# An antibody Fv against a bacterial BRCT domain-containing protein

A tyrosine on a helix, flanked by nonpolar and charged side chains, was the most distinctive residue of this binding site. It belonged to a bacterial BRCT domain-containing protein, the target for a series of antibody Fv variants. All structures and outcomes were computed, and no assay decided any ranking.

Target sequence: MNIRIQNFGENLLNRPSGREAFLMAKAYIFKDIKPTEEIVLDFEEIKVMTPSWLDEFITGIKTEFNNELKYINTENPSVSASLKTILV

Starting design: VH: QVQLVQSGAEVKKPGSSVKVSCKASGGSSNKVQYSWVRQAPGQGLEYLGYIVPFLDVINYNEKFKGRVTITADKSTSTAYMELSSLRSEDTAVYYCARSELTGEDGQFYKEVWGQGTMVTVSS VL: DVVMTQSPLSLPVTLGQPASISCRSSQSLVDDDGITLLNWFQQRPGQSPRRLIYKASTRASGVPDRFSGSGSGTDFTLKISRVEAEDVGVYYCMQSLPDSWTFGQGTKLEIK

Backbone model:
Amino acid sequence: MNIRIQNFGENLLNRPSGREAFLMAKAYIFKDIKPTEEIVLDFEEIKVMTPSWLDEFITGIKTEFNNELKYINTENPSVSASLKTILV
Amino acid sequence: QVQLVQSGAEVKKPGSSVKVSCKASGGSSNKVQYSWVRQAPGQGLEYLGYIVPFLDVINYNEKFKGRVTITADKSTSTAYMELSSLRSEDTAVYYCARSELTGEDGQFYKEVWGQGTMVTVSS
Amino acid sequence: DVVMTQSPLSLPVTLGQPASISCRSSQSLVDDDGITLLNWFQQRPGQSPRRLIYKASTRASGVPDRFSGSGSGTDFTLKISRVEAEDVGVYYCMQSLPDSWTFGQGTKLEIK
Repeated sequence: MNIRIQNFGENLLNRPSGREAFLMAKAYIFKDIKPTEEIVLDFEEIKVMTPSWLDEFITGIKTEFNNELKYINTENPSVSASLKTILV
Repeated sequence: QVQLVQSGAEVKKPGSSVKVSCKASGGSSNKVQYSWVRQAPGQGLEYLGYIVPFLDVINYNEKFKGRVTITADKSTSTAYMELSSLRSEDTAVYYCARSELTGEDGQFYKEVWGQGTMVTVSS
Repeated sequence: DVVMTQSPLSLPVTLGQPASISCRSSQSLVDDDGITLLNWFQQRPGQSPRRLIYKASTRASGVPDRFSGSGSGTDFTLKISRVEAEDVGVYYCMQSLPDSWTFGQGTKLEIK
């Protein structure tokens, strides 16, 4: 399953909007997800992202789903820095 | 204010297809859901499906799976519903609704409805 | 399929009196986040449907406060505290669980 993060916006800045994005993904994107599917987060065309937004989105997924996460198109400096901050 | 205008009434023969359009005007948000509901004469409401264009998500009522196709054109703010293999039982008013994403809980509840499109299926 | 059952199907009411419409679902409408996905719609004669209530008890924008929704799990009620002439029409409950939406049969409210 591929998720284009830019669909939630190009500027992804705070925890409330990160939580809202997770709830939308849960309701509309993940509703039929199989346990064996890989969740691919695609960061193409993101302008600005914060660790707080990304932490809310990823924590939501990890809390409610056991699917493996993969990250692609992470070259944007704020995306790369945010991933480094929230991934050990 | 957002307004929805649907395409005009249609008379169709059994076995043919119909495509109803639903054009939005006056809205500024692209975070929207379009849903389709029908009402046969003298009957209740029946859900057909929805599309969330900005998320590339479509949902269909399983009763109509394989006969209904819902699409949207973001550039024209227009949603479409196509029903194929028409039967006399498909005679109904077809409604579209457009709901905007508002608030903190990821739900679409600020909505408006189109005027309805009468589709008559007869030999 | 989630079956939605309304009662009564026909409701004659005197102007200014309260009205109450019941809706029952075949399964719980509470999602994983504790949100109750029950909605009420009004359809006036010759008009498109209009959302009145969402999340079981939250009034949609522009809906008068004489309309209220209540209930939990599988049993829900729409109340009109004082019926006005403009309230004539058919009222539908609808469940909005992610898989598919289903409506109740409708309740026709008439002034007697």

Binder residues carry H: for the heavy chain or L: for the light chain, and unprefixed residues belong to the target. Numbering runs sequentially along each chain, not by an antibody scheme. At the start, the heavy loops met the tyrosine, Y28, along with N7, F8, E20 and M24, while the light loops faced K26, K31, D32 and E64.

## 1. H:F54T and H:V57L

In CDR-H2, H:F54 lay against M24 and made a backbone hydrogen bond to N7, while H:V57 touched Y28. The candidate with both mutations ranked worse than the start. It could not be placed reliably on the target, so its contacts were unknown. Losing the aromatic ring may have hurt, but neither mutation was isolated.

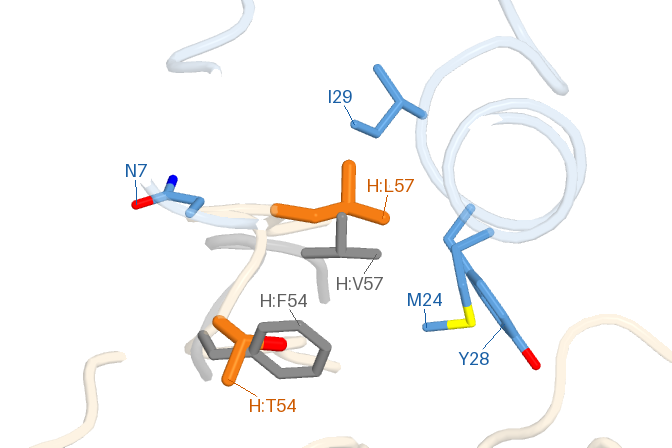
H:F54T and H:V57L near N7, M24, Y28 and I29, with old side chains gray, new ones orange and target residues blue. Only one of the repeated predictions is pictured each time, with dashes for its possible hydrogen bonds; the text goes by what most predictions agree on, which may be fewer bonds.

## 2. H:V57I

H:V57, resting on Y28, was lengthened by one carbon. The ranking hardly moved, and the start remained the running best. Isoleucine reached I29 as well as Y28, but contacts shifted elsewhere: H:F108 left Y28, and L:D33 lost its salt bridge to K26. Gains and losses may have cancelled.

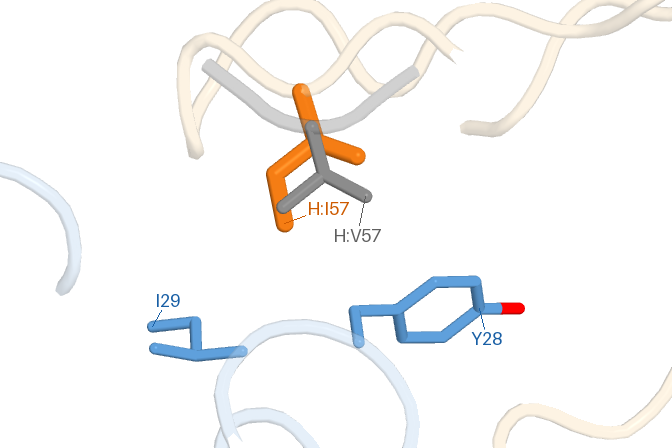
H:V57I beside target Y28 and I29.

## 3. L:D33Y

L:D33 in CDR-L1 formed a salt bridge with K26 but sat near the like charge of E64. With tyrosine there, the candidate ranked about level with the start. The new residue touched F22, L23, K26 and E64 and hydrogen-bonded to E64, while L:D32 took over the salt bridge. A broader footprint brought no predicted advantage.

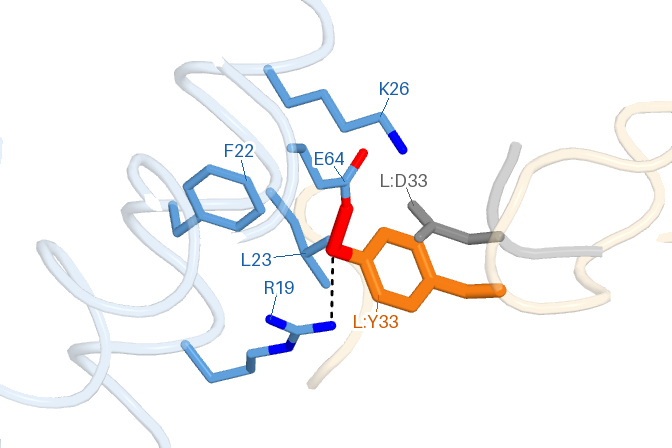
L:D33Y among target F22, L23, K26 and E64.

## 4. H:K31M and H:Y50L

H:K31 in CDR-H1 only grazed F8, whereas H:Y50 in CDR-H2 leaned on Y28. This candidate was expected to be a weaker binder than the start. No dependable binding arrangement emerged. Removing an aromatic partner of Y28 was a plausible cause, though the methionine could have contributed.

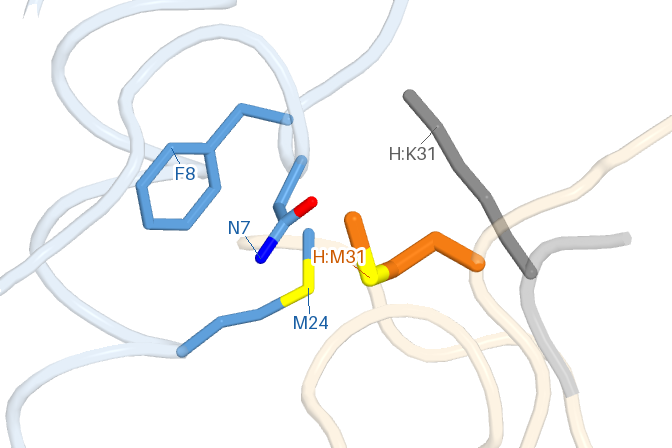
H:K31M near target N7, F8 and M24.

## 5. L:D33L

Leucine removed the charge of L:D33, which lay between K26 and E64. Predicted binding was essentially unchanged. The leucine settled against L23, and relief from repulsion by E64 perhaps helped offset the lost attraction to K26.

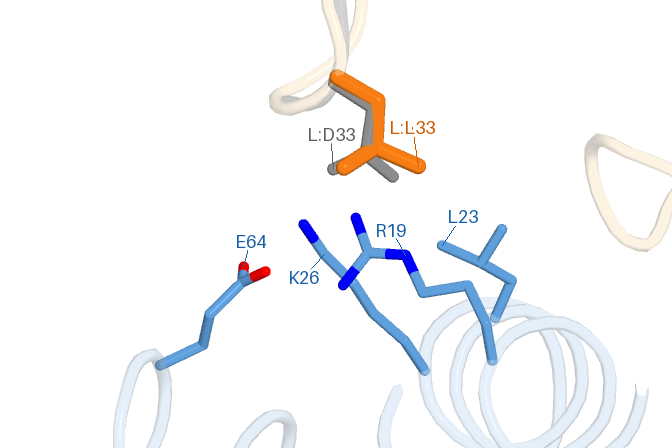
L:D33L with target L23, K26 and E64.

## 6. H:L55Y

H:L55 in CDR-H2 made a nonpolar contact with F8. Replacing it with tyrosine gave a candidate that ranked worse than the start. Its placement was too uncertain to interpret, although a larger ring with a polar tip may have fitted poorly there.

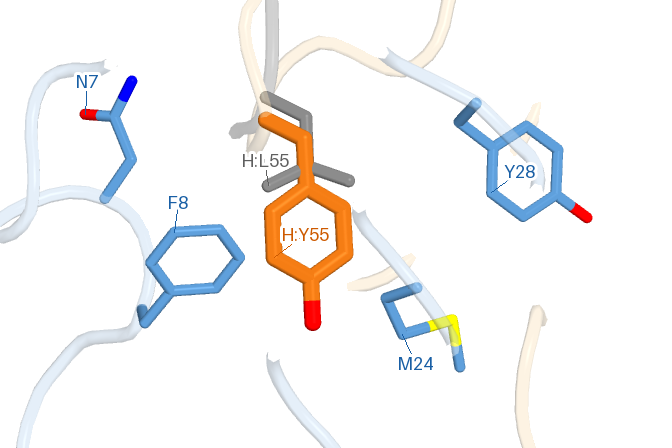
H:L55Y near target N7, F8, M24 and Y28.

## 7. H:K31I

A branched nonpolar residue replaced H:K31, which had just brushed F8. The candidate ranked alongside the start and was not kept. Isoleucine met M24, and H:G103 gained a backbone hydrogen bond to E20. These additions did not explain the unchanged ranking.

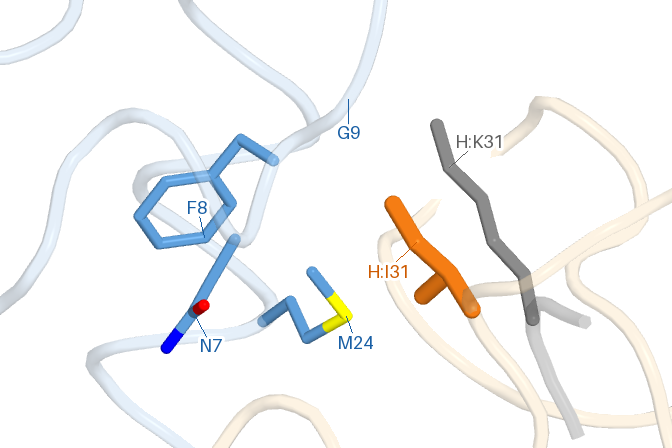
H:K31I beside target N7, F8, G9 and M24.

## 8. H:V52I

H:V52 in CDR-H2 scarcely reached Y28. With isoleucine, the candidate was expected to be a far stronger binder, and it became the running best. The longer side chain pressed against Y28, while H:L55 gained contact with M24 and L:P98 with Y28. The extra carbon probably filled a gap beside the ring while preserving valine's branching near the backbone.

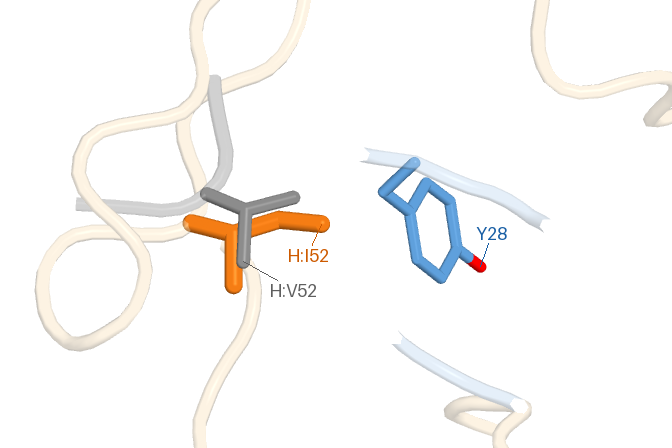
H:V52I next to target Y28.

## 9. H:Q107R

H:Q107 in CDR-H3 hydrogen-bonded to Y28. Arginine, added on top of H:V52I, ranked better and was carried forward. It only skimmed A27 and Y28, and H:L101 lost contact with E20, so the contacts did not account for the gain.

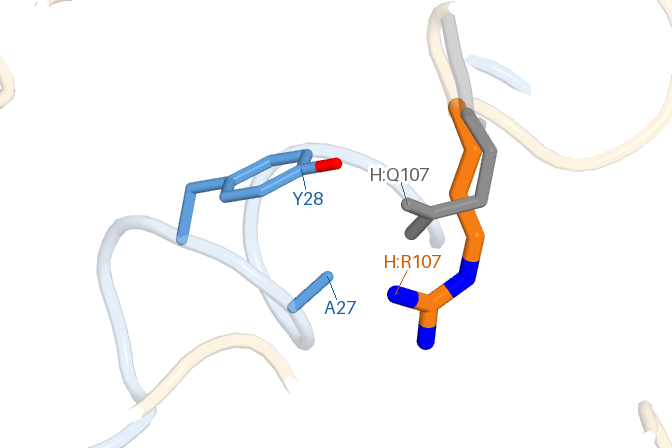
H:Q107R near target A27 and Y28.

## 10. H:F108Y and L:D33E

H:F108 in CDR-H3 lay against Y28, and L:D33 paired with K26. These conservative mutations together ranked worse than the running best. The tyrosine touched M24 and Y28, while the glutamate kept the salt bridge, reached L23 and stayed near E64. The earlier tolerance at L:D33 pointed tentatively to the added hydroxyl, which can be costly to bury, but neither mutation was tested alone.

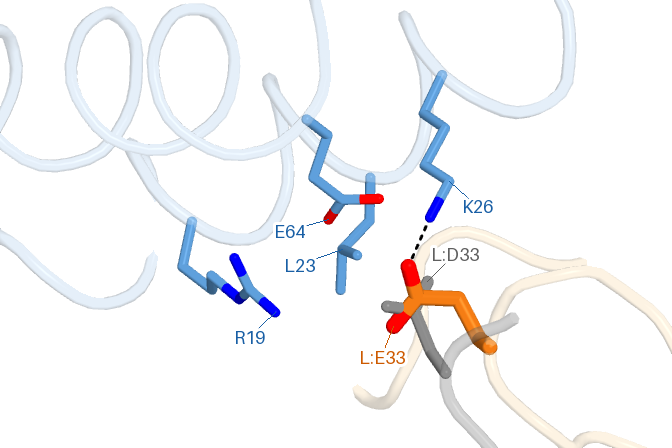
L:D33E among target L23, K26 and E64.

## 11. H:Y109L and L:S100E

Neither H:Y109 in CDR-H3 nor L:S100 in CDR-L3 touched the target consistently. Mutating both gave what was expected to be a far weaker binder. The new residues also made no lasting contact, yet the Fv shifted: H:Y50 and H:V57 left Y28, and H:L55 moved onto Y28 and I29. One or both original residues may have supported the binding loops from behind.

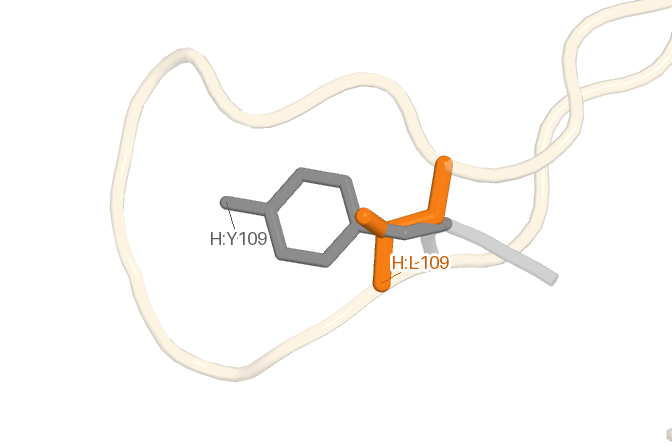
H:Y109L, with no target residue close enough to be drawn.

## 12. H:L101S and L:P98T

H:L101 in CDR-H3 rested on M24, and L:P98 in CDR-L3 on A27 and Y28. The candidate ranked better, so both mutations joined the running best. Serine hydrogen-bonded to E20, while threonine had no persistent target contact. H:R107 now lay against A27 and Y28, and H:F108 reached M24. The pair may have let CDR-H3 settle closer, though the credit could not be divided.

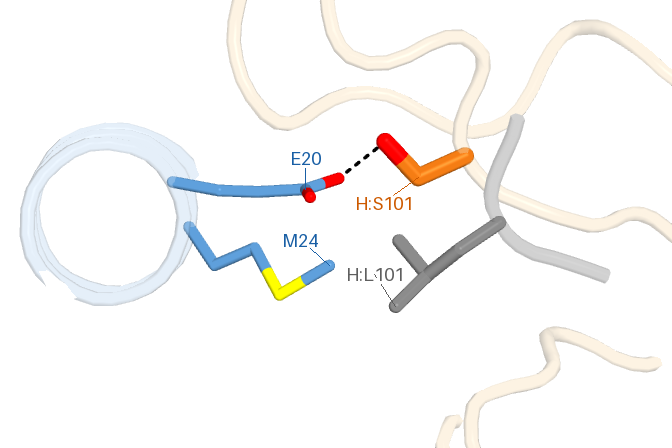
H:L101S beside target E20 and M24.

## 13. L:D33S

Serine replaced L:D33, still bridged to K26 and close to E64. The candidate was expected to bind about as well as the running best, which stayed in place. A hydrogen bond to K26 replaced the salt bridge, probably trading some attraction for less repulsion.

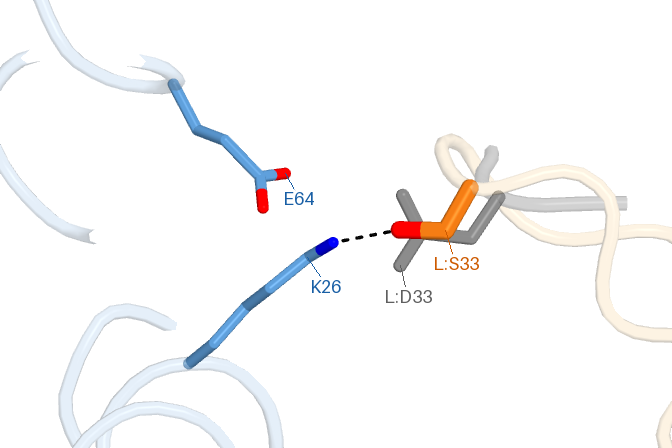
L:D33S near target K26 and E64.

## 14. H:F54W

H:F54, lying on M24, received a larger aromatic ring. A weaker binder was predicted. Tryptophan touched N7, F8 and M24 and made a backbone hydrogen bond to N7, but H:F108 lost its contact with M24. The added bulk may have disturbed how neighboring loops shared that methionine.

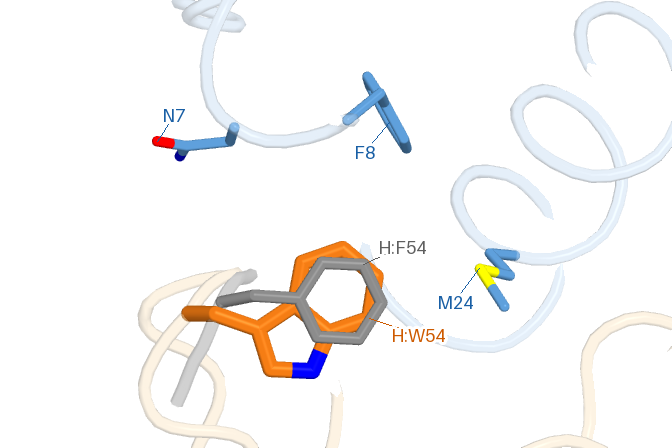
H:F54W with target N7, F8 and M24.

## 15. H:G106S

H:G106 in CDR-H3 lightly touched L23, M24 and Y28. With serine in its place, the candidate ranked far worse. The serine contacted L23 and M24 and hydrogen-bonded to the E20 backbone, but H:S101 lost its bond to E20 and H:R107 came away from A27 and Y28. Glycine probably allowed a close approach or a backbone shape that even a small side chain upset.

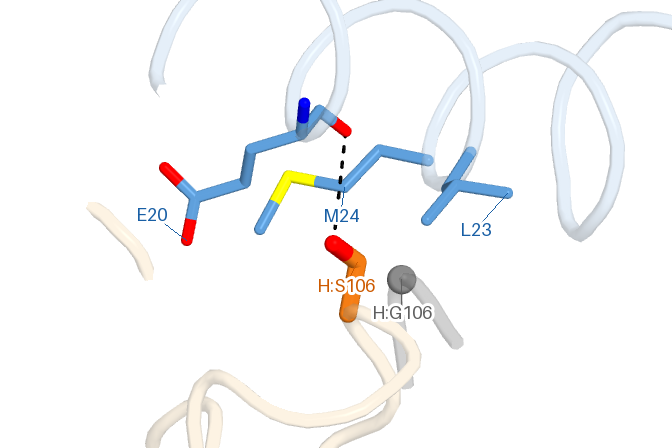
H:G106S near target E20, L23 and M24.

## 16. H:F108L

H:F108 spanned M24 and Y28 before leucine replaced it. This candidate was expected to be a weaker binder. Leucine retained Y28 and added a backbone hydrogen bond to it, but missed M24, while H:Y50 and H:V57 lost contact with Y28. The phenyl ring seemed to help hold this cluster together.

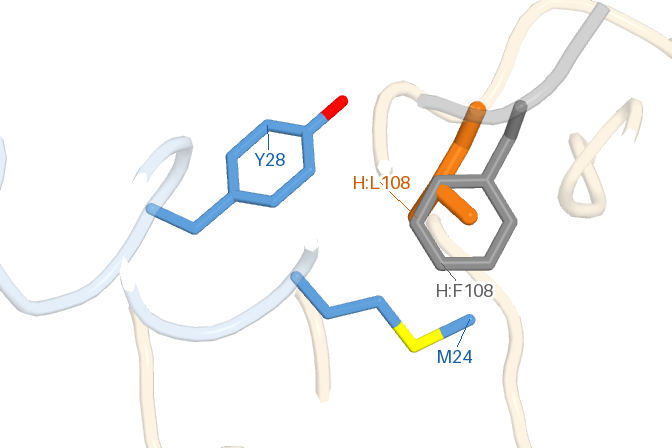
H:F108L beside target M24 and Y28.

## 17. H:S101P and L:S100E

H:S101 hydrogen-bonded to E20, while L:S100 had no regular target partner. The double mutant ranked about the same as the running best and was not adopted. Proline touched M24, and glutamate made no steady contact. The bond to E20 therefore seemed replaceable, and the tolerance of L:S100E here suggested that H:Y109L was the likelier cause of the drop in candidate 11.

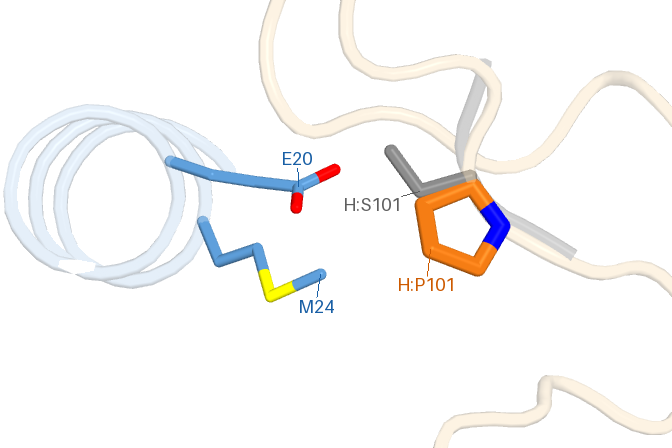
H:S101P near target E20 and M24.

## The overall best and what the target favored

Candidate 12 was the overall best. It carried H:V52I, H:L101S, H:Q107R and L:P98T, ranked far better than the start and had a confidently predicted interface.

Final design: VH: QVQLVQSGAEVKKPGSSVKVSCKASGGSSNKVQYSWVRQAPGQGLEYLGYIIPFLDVINYNEKFKGRVTITADKSTSTAYMELSSLRSEDTAVYYCARSESTGEDGRFYKEVWGQGTMVTVSS VL: DVVMTQSPLSLPVTLGQPASISCRSSQSLVDDDGITLLNWFQQRPGQSPRRLIYKASTRASGVPDRFSGSGSGTDFTLKISRVEAEDVGVYYCMQSLTDSWTFGQGTKLEIK

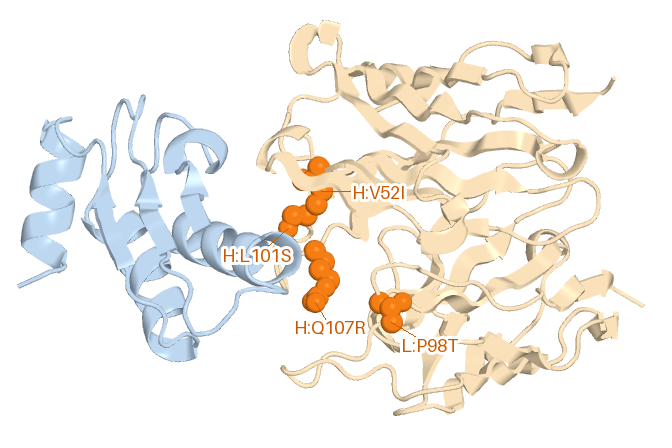
The whole final complex, with the target pale blue, the binder pale orange and side chains that differ from the start as orange spheres.

The predictions favored a snug, largely nonpolar enclosure of Y28, built from H:Y50, H:I52, H:L55, H:V57 and H:F108, with H:R107 alongside. Isoleucine at H:52 gave the clearest gain from a single mutation, and arginine was preferred to glutamine at H:107. Phenylalanine at H:54 and H:108 suited M24, and leucine at H:55 suited F8. Around this core, H:K31, H:D56 and H:S101 hydrogen-bonded to the F8 backbone, N7 and E20 respectively, though proline also appeared acceptable at H:101. L:D99 paired with K31 and L:D33 with K26, but tyrosine, leucine and serine served about equally at L:33.

The predictions argued against larger rings at H:54 and H:55, against losing the ring at H:108 and especially against adding a side chain to H:G106. Less certainly, they favored keeping H:Y109, although it made no steady target contact. Extra contacts were generally a poor trade when they loosened the fit around M24 and Y28.